Q: What is the target?

A: Ferredoxin III, a bacterial member of a family of iron–sulfur electron carriers. The binder is a nanobody. All structures and binding outcomes here are computed, with nothing measured at the bench.

Q: Here are the sequences, each numbered straight along its chain, without an antibody numbering scheme.

Target: MAEFVTGTTRGGAAWTPKFVESIDQKMCIGCGRCFKVCGRDVLELIGITEDGDIVDAFDDEAEKKVMSVKNAGNCIGCESCGKVCSKNCITHLPQAA

Starting nanobody: QVQLVESGGGSVQAGGSLRLSCAASGSDSRFSYMAWFRQAPGKGREGVAVIDDRGYSYDAVKGRFTISQDNAKNTLYLQMNSLKPEDTAMYYCAADRFDFDEEDYWDEEEYDYWGQGTQVTVSS

What is the site like?

A: It spans the target's I29–G32 loop, helical R33, F35 and K36, strand residues L45, K65 and M67, an acidic loop around F58, and K87. Each mutant is compared with its parent, the best design so far.

Q: Is the F31N mutant predicted to be the better binder?

A: No, it is predicted worse and is dropped. F31, in the binder's CDR1, only grazes target F58, yet with asparagine there the model finds no reliable docking. So faint a contact hardly explains that; the ring may help support the binder's own loops.

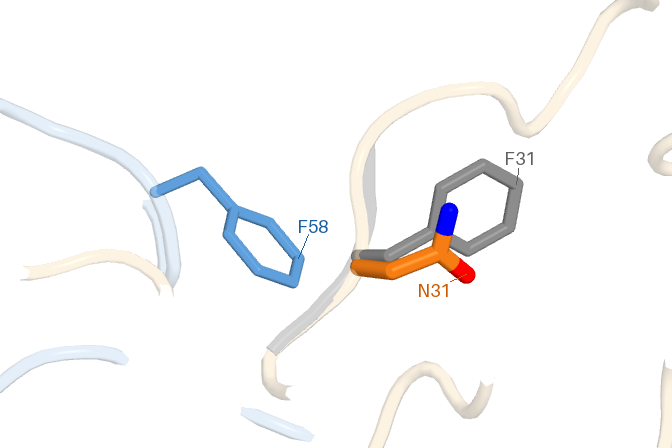
Binder edit F31N near target F58, with the old side chain gray, the new one orange and the target blue. Dashes in these pictures mark polar contacts in a single prediction; the description keeps to bonds found in a majority of the models.

Q: Is the nanobody expected to be a worse binder after D96E?

A: No, it is predicted to bind better, and becomes the parent. This CDR3 position forms a salt bridge with target K36 as either acid, and binder D101 now gains one with target K87. Glutamate's extra methylene may let the loop settle more favorably while keeping the charge pair.

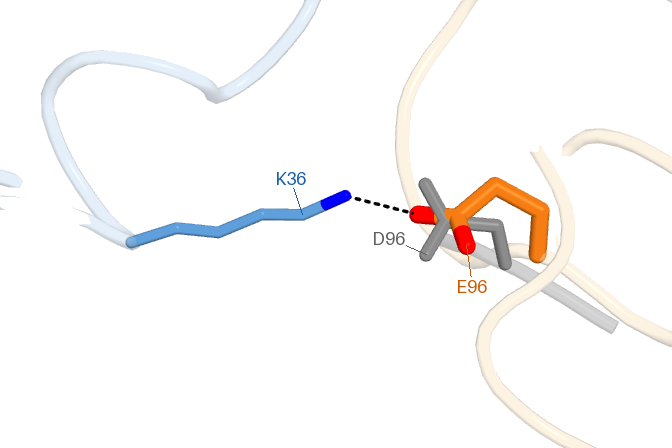
Binder edit D96E beside target K36.

Q: Do D53N and R54L together increase predicted binding, decrease it or leave it unchanged?

A: They decrease it, so the parent stays. In CDR2, D53's salt bridge with target K65 becomes a neutral hydrogen bond. R54 hydrogen-bonds to the backbone of target A62 and E63, whereas leucine has no side-chain donor and makes no lasting contact. Either loss could be responsible.

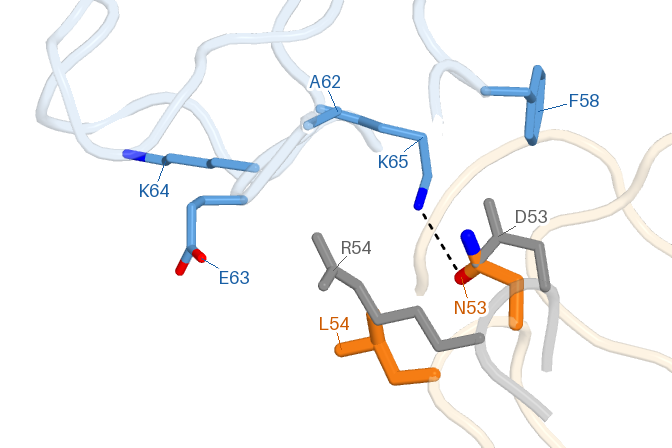
Binder edits D53N and R54L with target F58, A62, E63, K64 and K65.

Q: Is the mutant with R54K, D99N and D104E predicted to be worse at binding than the parent?

A: No, it is predicted better, and all three edits carry forward. K54 keeps the hydrogen bond to target A62's backbone, though not E63's. In CDR3, N99 retains the backbone-to-backbone bond with target G30 and adds a hydrogen bond to target I29's backbone, plausibly because an amide can donate where a carboxylate cannot. E104 forms a salt bridge with target R33, while D104 has no stable contact in the parent. The credit cannot be divided among them.

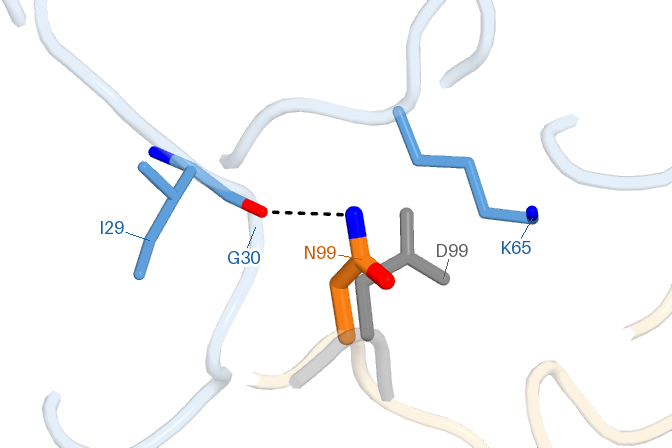
Binder edit D99N with target I29, G30 and K65.

Q: Would S32N with D53S give the target a stronger predicted partner?

A: No, a much weaker one, and it is discarded. Binder position 32, in CDR1, only brushes target F58 and K65 before and after. S53 gives up the salt bridge and scarcely reaches K65. Both mutants that remove this acid fall behind, suggesting the charge matters, though each carries a second edit.

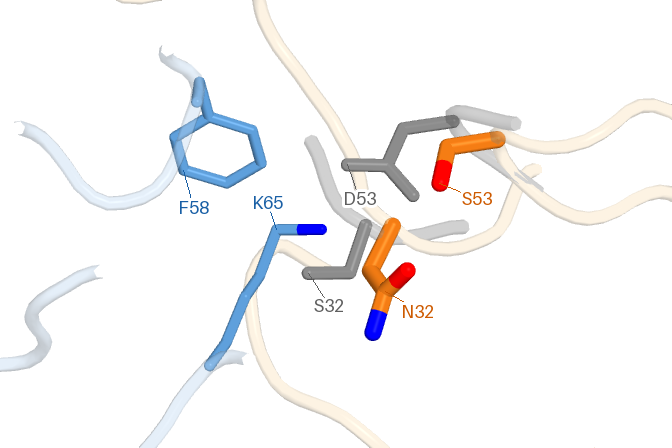
Binder edits S32N and D53S near target F58 and K65.

Q: Is N99Y predicted to make the better binder?

A: No, it is predicted far worse, so N99 stays. Tyrosine preserves the main-chain bond with target G30, which needs no particular side chain, but loses the hydrogen bond to target I29's backbone. A bulky ring probably fits poorly where a small amide lies against the target's loop.

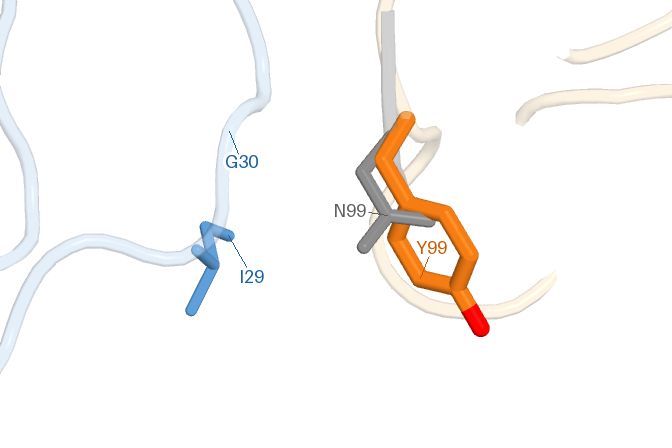
Binder edit N99Y with target I29 and G30.

Q: Is the modelled binder worse after R30K and E110Q?

A: No, it is predicted to bind about the same, and the parent is kept. In CDR1, K30 still rests against target F58 but lacks arginine's salt bridge to target D56. In CDR3, Q110 trades a salt bridge with target R33 for glancing contact with R33 and K36. Both bridges appear dispensable here, perhaps because exposed charge pairs gain little over contact with water.

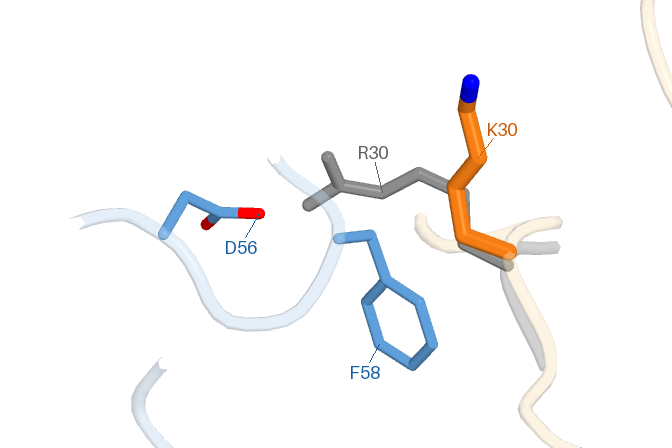
Binder edit R30K with target D56 and F58.

Q: How would you classify the predicted effect of R97F plus E102D on binding?

A: Increased, and this mutant becomes the parent. Both edits are in CDR3. R97 lies against target F58, while F97 contacts both F58 and L45, a nonpolar surface that should suit an aromatic ring. Binder D53 also gains packing with F58, and K54 a hydrogen bond to target D60's backbone. Position 102 has no persistent contact either way, so R97F is the likelier cause, though it is not tested alone.

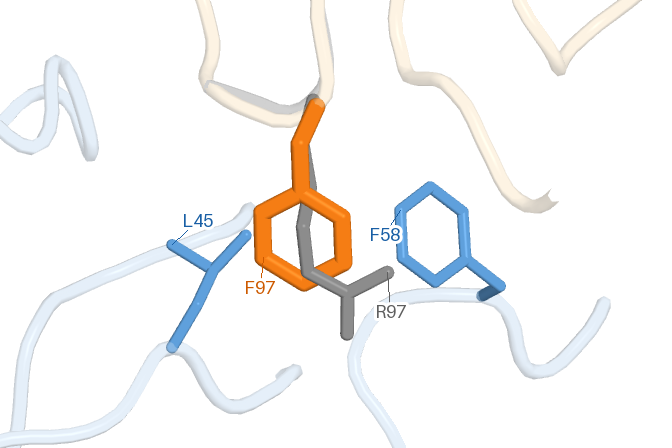
Binder edit R97F with target L45 and F58.

Q: Is the D101E and Y111W mutant expected to bind worse than the parent?

A: No, they are predicted comparable, and neither CDR3 edit is kept. E101 still packs against target I29, but exchanges the K87 salt bridge for one with target R33 and a hydrogen bond to target S86. Position 111 holds no steady contact with either ring. Elsewhere, binder D53 loses its packing with target F58, N99 its packing with G30, and K54 its bond to D60. Gains and losses may cancel.

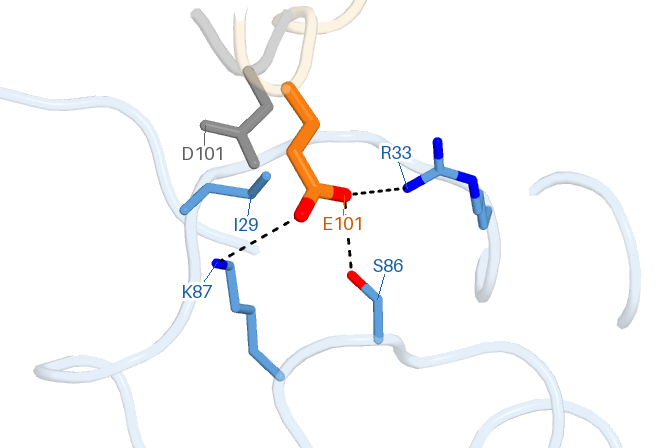
Binder edit D101E with target I29, R33, S86 and K87.

Q: Does F97W give the target a stronger partner in the predictions?

A: No, a weaker one, so F97 remains. Tryptophan contacts the same target residues, L45 and F58, but binder K54 loses its bond to target D60's backbone. The larger ring may shift the fit against that loop.

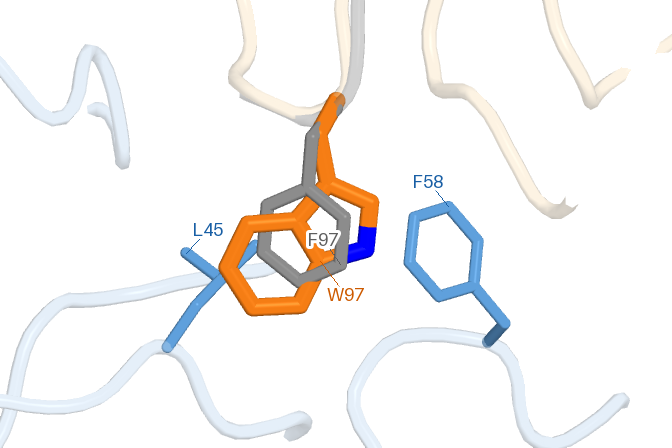
Binder edit F97W with target L45 and F58.

Q: Is the F97L mutant predicted to be the better binder?

A: No, it is predicted worse and is set aside. Leucine touches target F58 but no longer L45, and binder K54's bond to target D60 goes again. With tryptophan also behind, hydrophobicity alone seems insufficient: phenylalanine's size and flat shape apparently fit best.

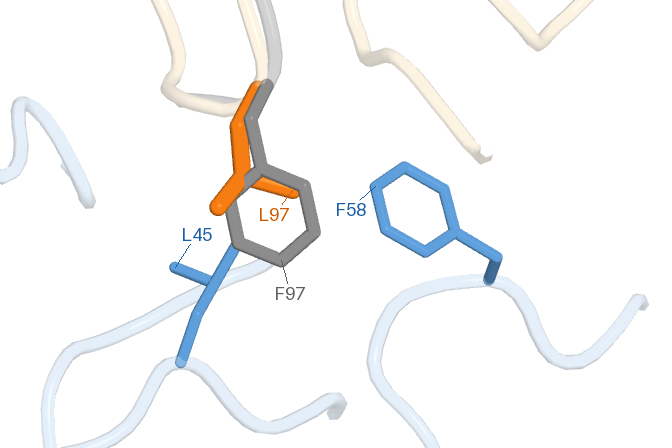
Binder edit F97L with target L45 and F58.

Q: Is the nanobody predicted to bind worse after E96D and F98P?

A: Yes, far worse, and the parent stands. The model cannot place this mutant with confidence. In the parent, E96 pairs with target K36, and CDR3's F98 nestles among target C31, G32, F35, K36, L45 and M67. E96D undoes an earlier gain, but the starting design docks with aspartate there. Proline is therefore the stronger suspect, since it removes the ring and constrains the backbone.

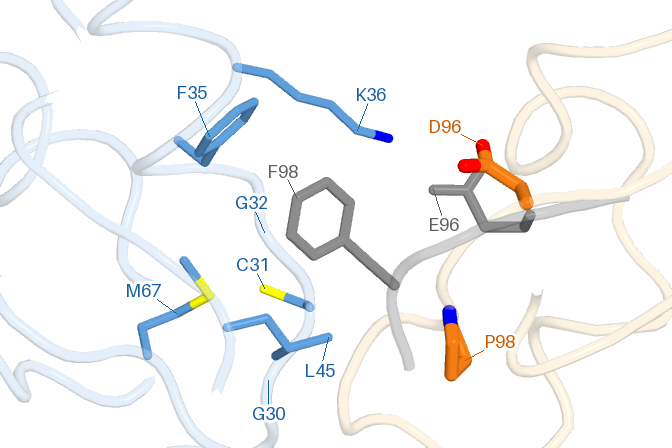
Binder edits F98P and E96D, laid onto the parent's pose, with target G30, C31, G32, F35, K36, L45 and M67.

Q: Is predicted binding increased, decreased or unchanged by Y58V with D101E?

A: Essentially unchanged, so neither is adopted. The binder's position 58, in CDR2, has no regular target contact as tyrosine or valine. E101 keeps aspartate's contacts with target I29 and K87, adding a salt bridge to R33 and a hydrogen bond to S86. Extra polar contacts need not bring a predicted gain, possibly because fixing a longer side chain in place has a cost.

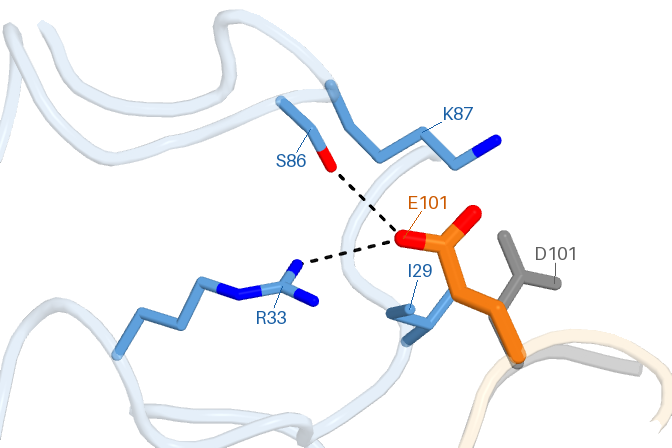
Binder edit D101E with target I29, R33, S86 and K87.

Q: Is a mutant combining Y58V, D101E and Y111W predicted to be worse at binding?

A: No, it is comparable, and the parent is retained. Binder positions 58 and 111 still have no settled contact. E101 touches target I29, R33 and S86, this time without the K87 bridge. Across these mutants, either acid seems acceptable at 101.

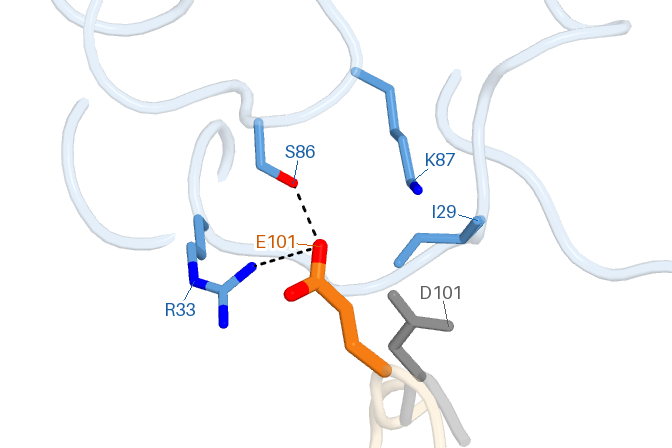
Binder edit D101E among target I29, R33, S86 and K87.

Q: Would F31E, F97K and F98T make a stronger predicted partner for the target?

A: No, a far weaker one, with no trustworthy docking, and it is dropped. The edits remove F31's light touch on target F58, F97's packing with L45 and F58, and F98's broad contact around F35 and M67. Charged or small polar side chains probably cover those surfaces poorly, but no single edit can be blamed.

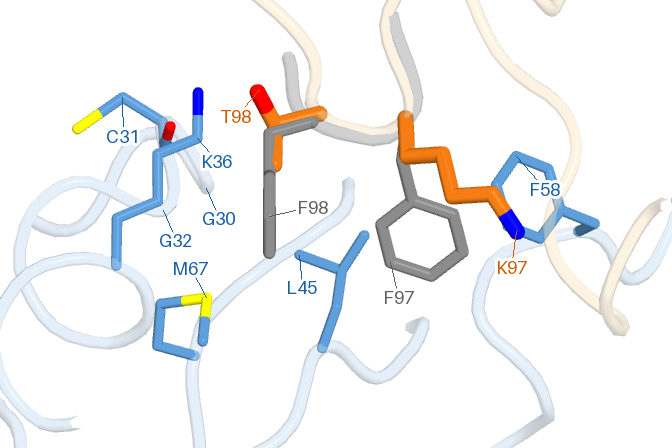
Binder edits F98T and F97K, laid onto the parent's pose, with target G30, C31, G32, K36, L45, F58 and M67.

Q: Is the mutant with F98Y, N99L and E110Q predicted to be the better binder?

A: No, it is predicted much worse, and none is kept. Y98 contacts the same target residues as phenylalanine, though its hydroxyl may be awkward to bury. L99 keeps the main-chain bond with target G30 and touches K65, but loses the I29 hydrogen bond and the packing against G30. Q110 gives up the bridge to target R33, and binder K54 its bond to D60. Since E110Q is tolerated alongside R30K, suspicion falls mainly on 98 and 99.

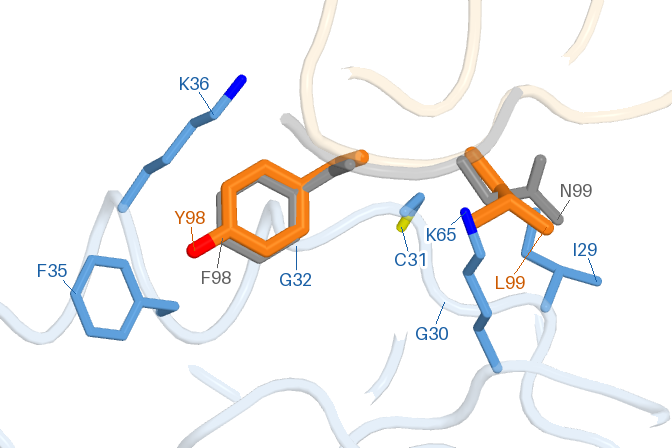
Binder edits F98Y and N99L with target I29, G30, C31, G32, F35, K36 and K65.

Q: Is the binder expected to be worse after S29A and Y111W?

A: No, it is predicted to bind about the same, and the parent stays. Neither binder position, 29 in CDR1 or 111 in CDR3, engages the target steadily before or after. Binder D53's packing with target F58 and K54's bond to target D60 both disappear, so losing that bond cannot by itself explain the setbacks at 97.

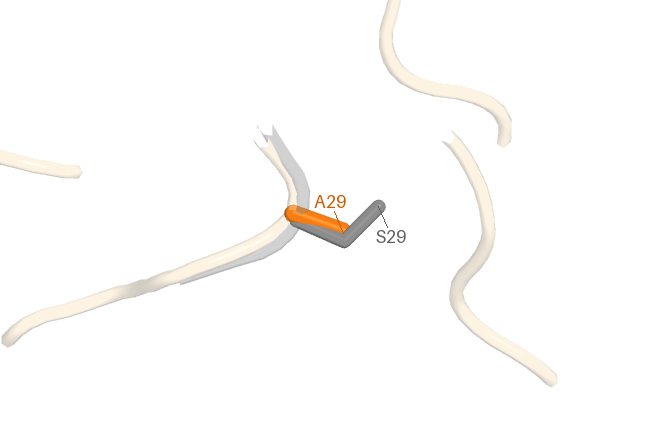
Binder edit S29A, with no target residue close enough to be drawn.

Q: Which design is best overall?

A: The one carrying R54K, D96E, R97F, D99N, E102D and D104E. It is predicted to bind far better than the starting nanobody, with a confidently modelled interface.

Final sequence: QVQLVESGGGSVQAGGSLRLSCAASGSDSRFSYMAWFRQAPGKGREGVAVIDDKGYSYDAVKGRFTISQDNAKNTLYLQMNSLKPEDTAMYYCAAEFFNFDDEEYWDEEEYDYWGQGTQVTVSS

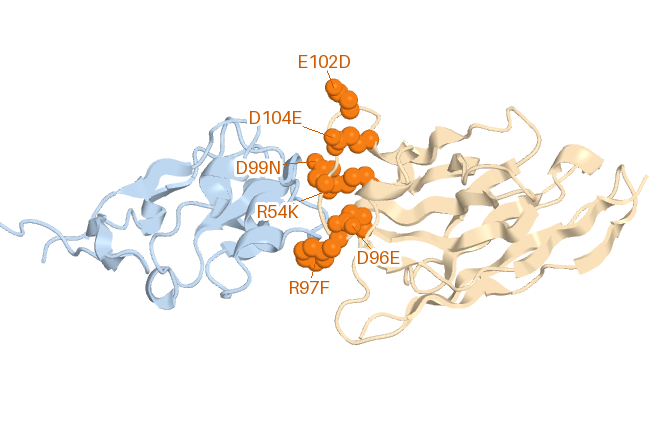
The final complex, with the target pale blue, the binder pale orange and side chains that differ from the start as orange spheres.

Q: What does this target want from a binder?

A: The predictions favor a CDR3 with an aromatic center and acidic flanks. Binder F97 covers target L45 and F58, F98 fills the patch around F35 and M67, and N99 offers a small amide to the backbone of the I29–G30 loop. Glutamate is preferred at 96, facing target K36, which binder D112 also pairs with. Acids at 101 and 104 meet target K87 and R33. In CDR2, the favored design has an acid at 53 for target K65 and a hydrogen-bond donor at 54 for the backbone around A62.

The predictions disfavor tryptophan or leucine at binder position 97, tyrosine at 99 and asparagine at 31. Every mutant replacing F98 or D53 also falls behind, although always with other edits. Binder positions 29, 30, 58, 110 and 111 tolerate the substitutions tried, with no predicted gain.